Editing a nanobody against a Moorena mRNA interferase

The surface this nanobody covers on its target, an mRNA interferase from Moorena, combines a loop and short strand with the last helix and its tail.

Target sequence: MVAIPKQFEVYLVCLDPTIGFEIKKTRPCVIISPNEMNKYIKTVIIAPMTTAKRNYPTRVNLTFKGKEAQVVLDQIRTIDKSRLINKLGKLPEEIGNQVVDTLVEMFSRD

Starting nanobody: DVQLQESGGGLVQAGGSLRLSCAASGSTSRPLAMGWWRQAPGKEREFVARIGRRGRTELADSVKGRFTISIDSAENTLALQMNRLKPEDTAVYYCFALSGSYYWGQGTQVTVSS

Co-folded model of the target and the binder:
């Protein structure tokens, strides 16, 4: 059975083709969709990771594999699971919690 | 980086009230959310209250109906109005801000005497 990607796992992902200011190339991405979606649906929702720091409140700061990086929640994408190349690791629990808290606040109503 | 300065802690009798304040500085963008956690001696820290910059609030069950959280988003100043205080509310209260990271204040002591 092919492994099912889990929420907050980090995968190397081919993001191309892209246009404009969309984050491109093959890079680490965080699975942000919940495990029940990841189990039954052929796509996942991801957020790319970058080392190019921006001071946006929608970018979550972390150290991953010894490097400072950001999870880019302003560029979440739905992708086909075939774009997932290999698993690189998983976010620390506290960073995963911060990702969810940030997403909730991004999309909250008055 | 966001810097947080807490004030308003102190000693109060059970049944009394206190108002905590937290001033945020050091950032050009407003935090997505601000709030309070507390830690009593010998216990794990616990969530108290949170407010998003769009006004959504969340309070821990143990303080609902007694505490009110508010924010002046123009000045990034957070307030926690604590009414009908109980001895079990005794703790160090920490302000936090969510903006790319969690930022924490130094804490302010609240002591509720019997």
């Amino acid at each position: 059975m092919v492994a099912i990607p889990k929420q907050f796992e980090v995968y190397l992902v081919c993001l191309d083709p892209t246009i404009g200011f969309e984050i491109k190339k093959t890079r680490p991405c965080v699975i942000i969709s919940p495990n029940e979606m990841n189990k039954y649906i052929k796509t996942v929702i991801i957020a790319p990771m970058t080392t190019a720091k921006r001071n946006y409140p929608t970018r979550v700061n972390l150290t991953f594999k010894g490097k400072e990086a950001q999870v880019v929640l302003d560029q979440i994408r739905t992708i086909d699971k075939s774009r997932l190349i290999n698993k690189l690791g998983k976010l620390p629990e506290e960073i995963g919690n911060q990702v969810v808290d940030t997403l909730v606040e991004m999309f909250s109503r008055d | 980086d966001v810097q947080l300065q807490e004030s308003g802690g102190g000693l109060v009798q059970a049944g009394g009230s206190l108002r905590l304040s937290c001033a945020a500085s050091g950032s050009t963008s407003r935090p997505l959310a601000m709030g309070w956690w507390r830690q009593a001696p010998g216990k794990e820290r616990e969530f108290v209250a949170r407010i998003g910059r769009r006004g959504r609030t969340e309070l821990a069950d143990s303080v609902k109906g007694r505490f009110t959280i508010s924010i002046d988003s123009a000045e990034n100043t957070l307030a926690l109005q604590m009414n009908r205080l109980k001895p079990e509310d005794t703790a160090v209260y920490y302000c936090f801000a969510l903006s790319g990271s969690y930022y924490w204040g130094q804490g302010t002591q609240v002591t509720v005497s019997s």

All structures and binding effects here are computed predictions, not laboratory measurements. Residues are numbered sequentially along each chain, without an antibody scheme, and CDR1, CDR2 and CDR3 are the nanobody's binding loops. Each variant is made from the best design so far, the working design, and compared with it.

L32F, in CDR1, appears detrimental to predicted binding. It replaces leucine with a larger aromatic ring. Neither the starting nanobody nor this variant can be placed reliably on the target, so contacts offer no explanation, and the edit is dropped.

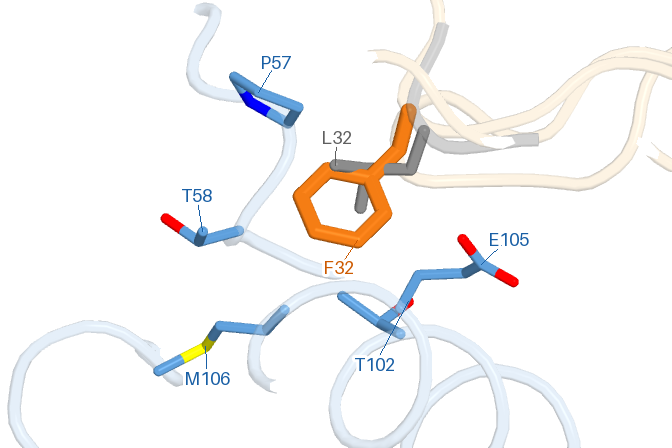
L32F is shown with the old side chain in gray, the new one in orange, and target Pro57, Thr58, Thr102, Glu105 and Met106 in blue. The close-ups each come from a single predicted structure, whose polar contacts are dashed; a bond that most other predictions lack is treated as absent in the text.

S29D, R50H and G100Y, applied together, yield a looser predicted binder. They add an acid to CDR1, remove an arginine from CDR2 and put a ring in CDR3. The binding position remains uncertain, no single edit can be blamed, and the starting design stays.

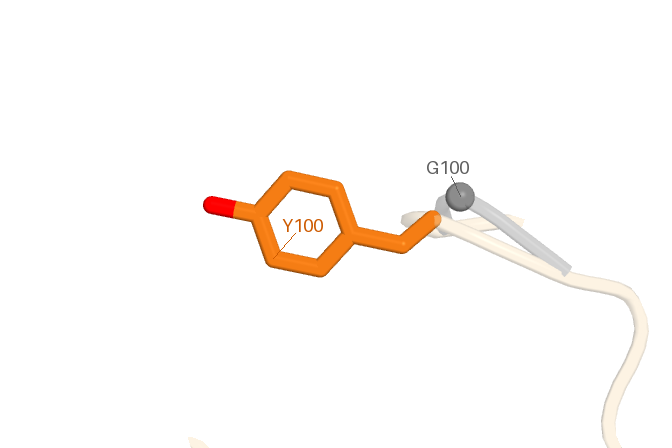
G100Y is shown with the old binder laid onto the new pose and no target residue near enough to draw.

Binding after S99Y, in CDR3, is predicted to be better than that of the working design. The nanobody now takes a defined position, with its Tyr99 lying against target Asn55, Tyr56 and Pro57 and hydrogen bonding to the Asn55 backbone. A broad ring probably suits this proline and aromatic patch better than a small serine does. The edit is kept.

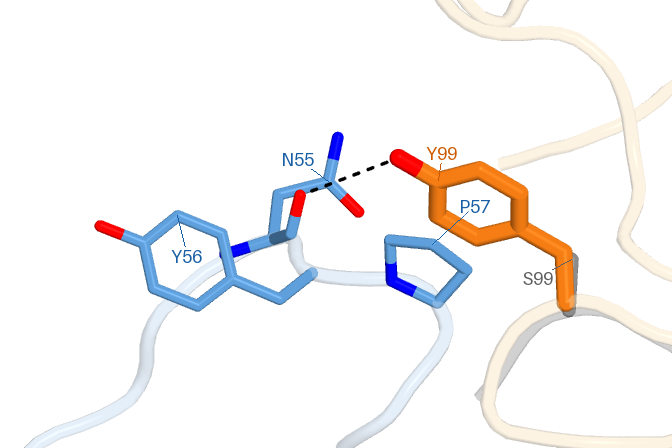
S99Y is shown beside target Asn55, Tyr56 and Pro57.

The next variant combines A33R, G52R and L98N, one in each loop, and is modelled as a far looser binder. Previously, binder Ala33 rested against target Glu105, binder Gly52 grazed it, and binder Leu98 leaned on target Asp101. Arginines might seem suited to these acids, yet no dependable placement remains. Crowding or the loss of leucine's packing could be responsible. All three edits are dropped.

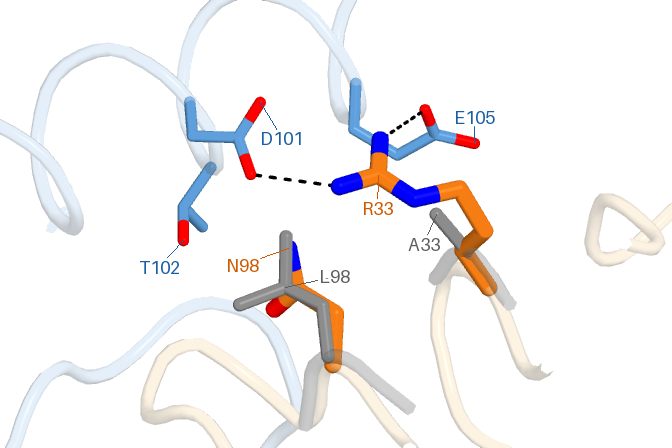
L98N and A33R are shown with target Asp101, Thr102 and Glu105.

If Y102N is introduced into CDR3, binding is expected to weaken greatly. Binder Tyr102 lies against Gln98 and Asp101 of the target helix and hydrogen bonds to the latter. Asparagine probably lacks the reach and surface to do both jobs, and the complex becomes uncertain. Tyrosine stays.

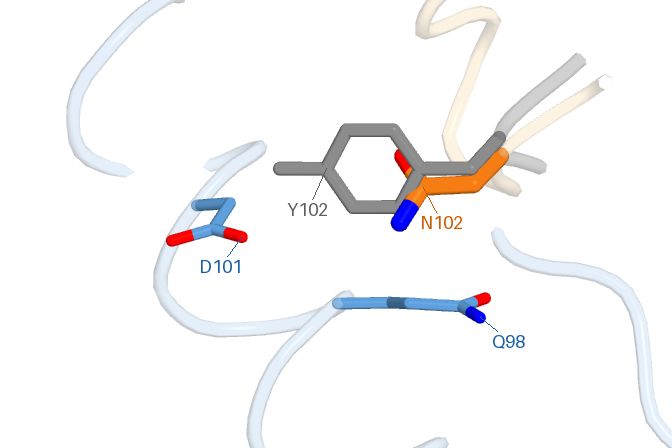
Y102N is shown beside target Gln98 and Asp101.

With G52Y, in CDR2, predicted binding deteriorates sharply. Binder Gly52 only brushes target Glu105, but with tyrosine the nanobody has no settled position. A residue with little contact can still matter: there may be no room for a large side chain, or the loop may need glycine's backbone freedom. Glycine stays.

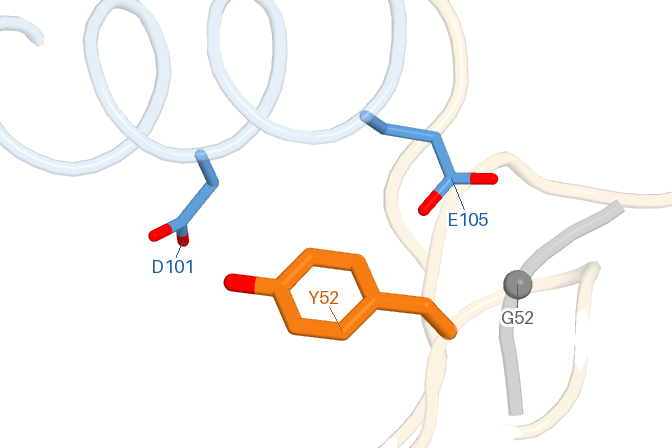
G52Y is shown near target Asp101 and Glu105.

S29Y and L32F in CDR1, together with S101N in CDR3, appear highly beneficial to predicted binding. Binder Ser29 had no lasting contact, whereas Tyr29 meets target Tyr56 and Pro57. Binder Phe32 keeps leucine's contacts with target Pro57 and Glu105 and adds Thr58, Thr102 and Met106, bridging loop and helix. Binder Asn101 retains serine's hydrogen bond to target Asn61, adds bonds to that residue's backbone and to target Gln98, and sits against target Val60 and Asn61.

Nearby, the backbone of binder Gly100 trades a bond with target Asn61 for one with target Thr102, and the backbone of binder Tyr102 gains one with target Gln98. All three edits are kept and share the credit. L32F alone was unfavorable earlier, so either its effect depends on context or its companions outweigh it.

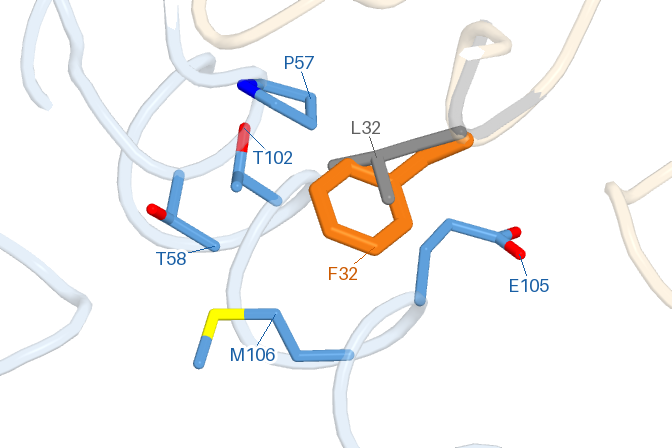
L32F is shown among target Pro57, Thr58, Thr102, Glu105 and Met106.

R54Q in CDR2, applied with N101T and Y102H in CDR3, yields a much looser predicted binder with no trustworthy placement. Binder Arg54 had bonded to the backbone of target Ser108 and touched Asp110. Threonine lacks the amide that engaged target Asn61 and Gln98, and histidine lacks tyrosine's hydroxyl for target Asp101. The CDR3 changes are plausible causes, though neither is isolated. The variant is dropped.

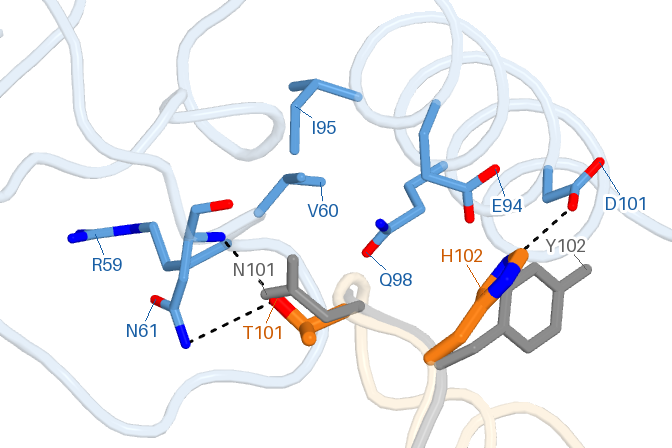
N101T and Y102H are shown with target residues including Val60, Asn61, Gln98 and Asp101.

Binding after R54G alone is computed to be far better than that of the working design. Glycine gives up arginine's hydrogen bond and only skims target Ser108, Arg109 and Asp110. Meanwhile, in CDR1, Thr28 and the Gly26 backbone gain hydrogen bonds to target Asn55, with the threonine also resting against it. Removing a long, positive side chain beside the tail may let the whole nanobody seat better. The edit is kept.

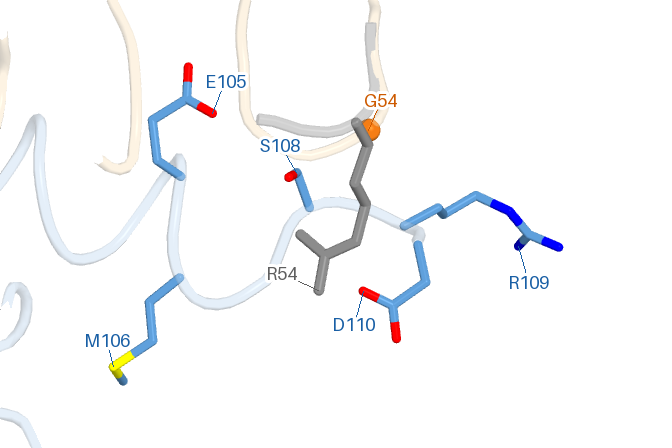
R54G is shown with target Glu105, Met106, Ser108, Arg109 and Asp110.

Next comes R56Y, in CDR2, and the result is predicted to bind about as tightly as the working design. Binder Arg56 sits near target Arg109, a potentially repulsive pairing. Tyrosine removes it but finds no stable partner, and binder Arg53 loses a hydrogen bond to target Ser108. These effects may cancel, and the edit is not kept.

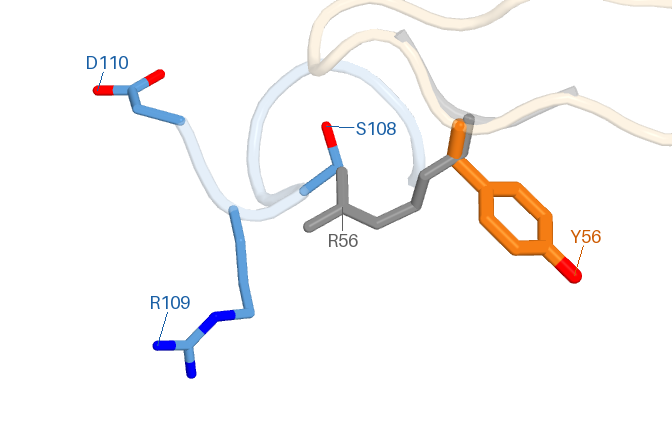
R56Y is shown near target Ser108, Arg109 and Asp110.

If F32Y is introduced into CDR1, binding is expected to stay about the same. Tyrosine touches the same target residues as phenylalanine, suggesting that the ring does the work and the hydroxyl adds little. The bond from binder Arg53 to the target Ser108 side chain is again lost. Phenylalanine stays.

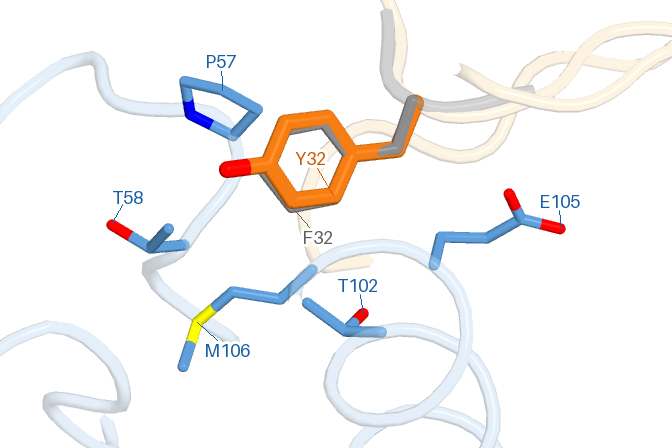
F32Y is shown among target Pro57, Thr58, Thr102, Glu105 and Met106.

With F32L, G54S and Y99S, predicted binding deteriorates. Binder Leu32 no longer reaches target Thr58 or Met106, and binder Ser99 retains only target Pro57. Binder Ser54, like glycine, hardly meets the tail. Target Asn55 loses its contact with binder Thr28, though binder Tyr29 now touches it. Losing both rings is the likeliest cause, and the variant is dropped.

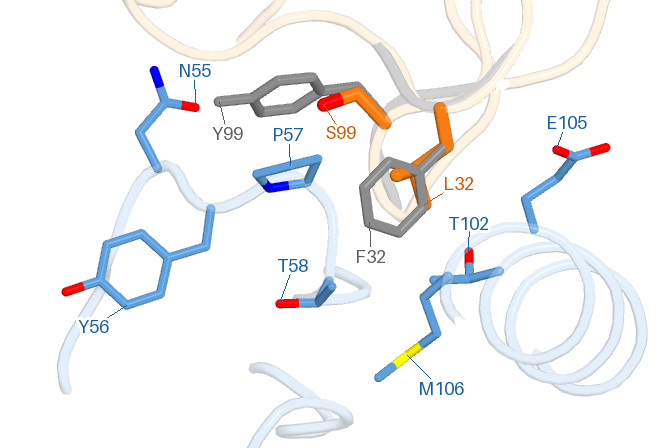
F32L and Y99S are shown with target Asn55 through Thr58, Thr102, Glu105 and Met106.

Y29I, G54D and Y102K together appear detrimental to predicted binding. Binder Ile29 keeps target Pro57 but loses Tyr56, binder Asp54 touches target Ser108, and binder Lys102 replaces tyrosine's packing and hydrogen bond at target Asp101 with a salt bridge. Elsewhere, binder Thr28 leaves target Asn55, while binder Asp1 bonds to target Asn61. The new contacts apparently do not repay the lost ones, and the working design stands.

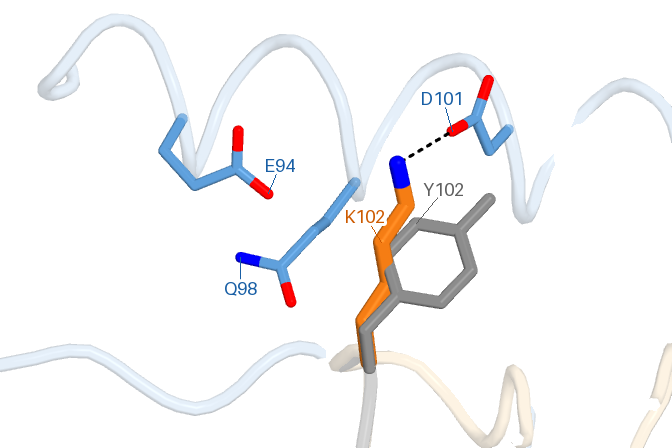
Y102K is shown beside target Glu94, Gln98 and Asp101.

R56Q, applied to CDR2, yields a binder predicted to be roughly equivalent to the working design. Like tyrosine here, glutamine removes the charge near target Arg109 and makes no persistent contact, while binder Arg53 loses a bond to target Ser108. Relieving this repulsion seems to bring no net benefit, so arginine stays.

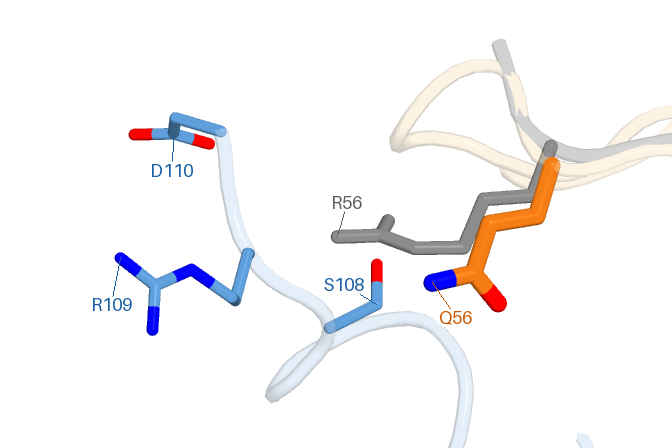
R56Q is shown near target Ser108, Arg109 and Asp110.

Binding after R50T, in CDR2, is predicted to be far worse than that of the working design. Binder Arg50 forms a salt bridge with target Glu105, which short, neutral threonine cannot replace, and the nanobody loses its defined position. Because the edit comes alone, it is good evidence that this arginine is an anchor. It is retained.

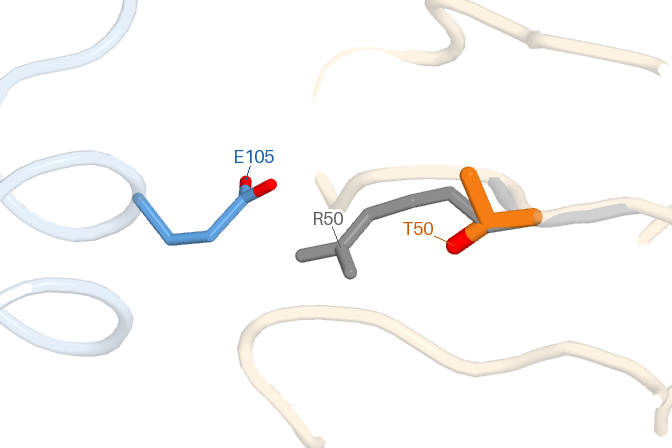
R50T is shown beside target Glu105, with the variant laid onto the earlier design's pose.

G54N is evaluated next, and the variant is modelled as about as tight a binder as the working design. Binder Asn54 hydrogen bonds to the backbone of target Arg109, and binder Arg56 is no longer close to that residue's charge. Glycine is thus not uniquely suitable, which suggests that the earlier gain came from removing arginine. The working design keeps Gly54.

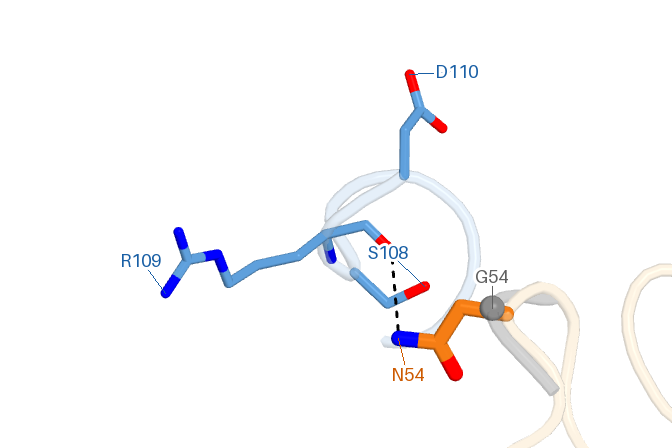
G54N is shown near target Ser108, Arg109 and Asp110.

If A33N, R50Y and N101D are introduced, binding is expected to weaken severely. The first two alter the alanine and arginine that meet target Glu105. The third removes the amide's hydrogen bond donor beside target Asn61. No reliable complex emerges. Given R50T, the lost salt bridge could suffice as an explanation, although the other edits may contribute. None is kept.

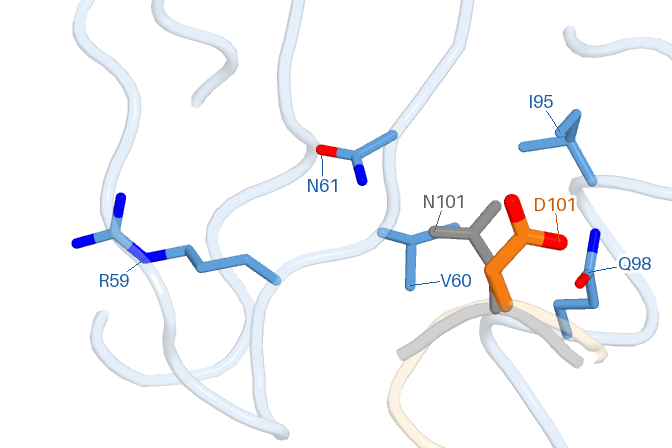
N101D is shown with target Arg59, Val60, Asn61, Ile95 and Gln98, with the variant laid onto the earlier design's pose.

With R53P, in CDR2, predicted binding deteriorates. Binder Arg53 hydrogen bonds to the backbones of target Glu105, Met106 and Ser108 and forms a salt bridge with target Asp110, while its own backbone bonds to Glu105. Proline, which has no donor or charge, merely rests against target Glu105 and Ser108, and binder Ala33 loses its contact. New bonds from the binder Thr28 backbone to target Asn55 and from binder Tyr103 to target Asn61 apparently fail to compensate. Arginine stays.

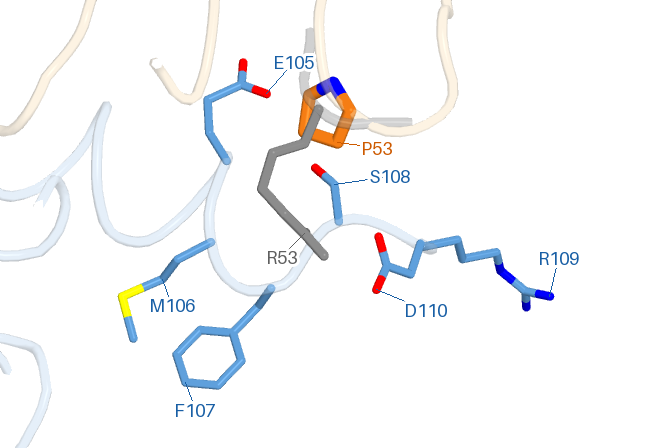
R53P is shown with target Glu105 through Asp110.

The best design overall carries S29Y, L32F, R54G, S99Y and S101N. It is predicted to bind far better than the starting nanobody, with a confidently modelled interface.

Final sequence: DVQLQESGGGLVQAGGSLRLSCAASGSTYRPFAMGWWRQAPGKEREFVARIGRGGRTELADSVKGRFTISIDSAENTLALQMNRLKPEDTAVYYCFALYGNYYWGQGTQVTVSS

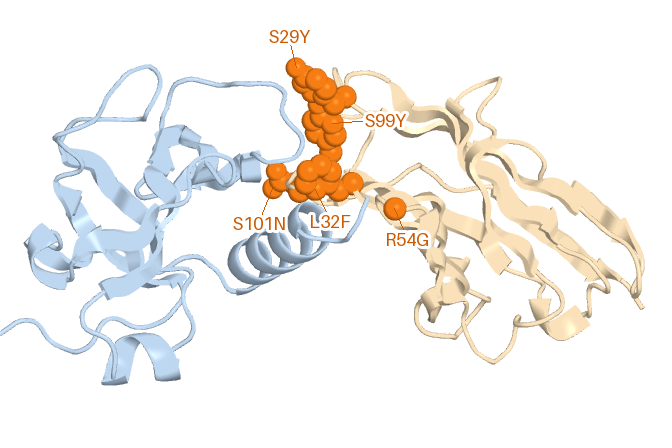
The whole final complex shows the target in pale blue, the binder in pale orange, and side chains that differ from the start as orange spheres.

Against this target, the predictions favor aromatic rings around the loop at target Pro57: tyrosine at binder position 99 and, on evidence from combined edits, tyrosine at 29 and phenylalanine or tyrosine at 32. They favor binder Tyr102 against target Gln98 and Asp101, and probably the neutral amide of binder Asn101 beside target Asn61. The helix end and tail call for long, positive side chains at particular places, with binder Arg50 pairing with target Glu105 and binder Arg53 engaging the target backbone and Asp110.

The predictions disfavor replacing those anchors with short side chains, putting bulk at binder position 52, or leaving arginine at 54, where glycine or asparagine does better. Binder Ala33 is safest left small, though it is never edited alone, while binder position 56 accepts arginine, tyrosine or glutamine about equally.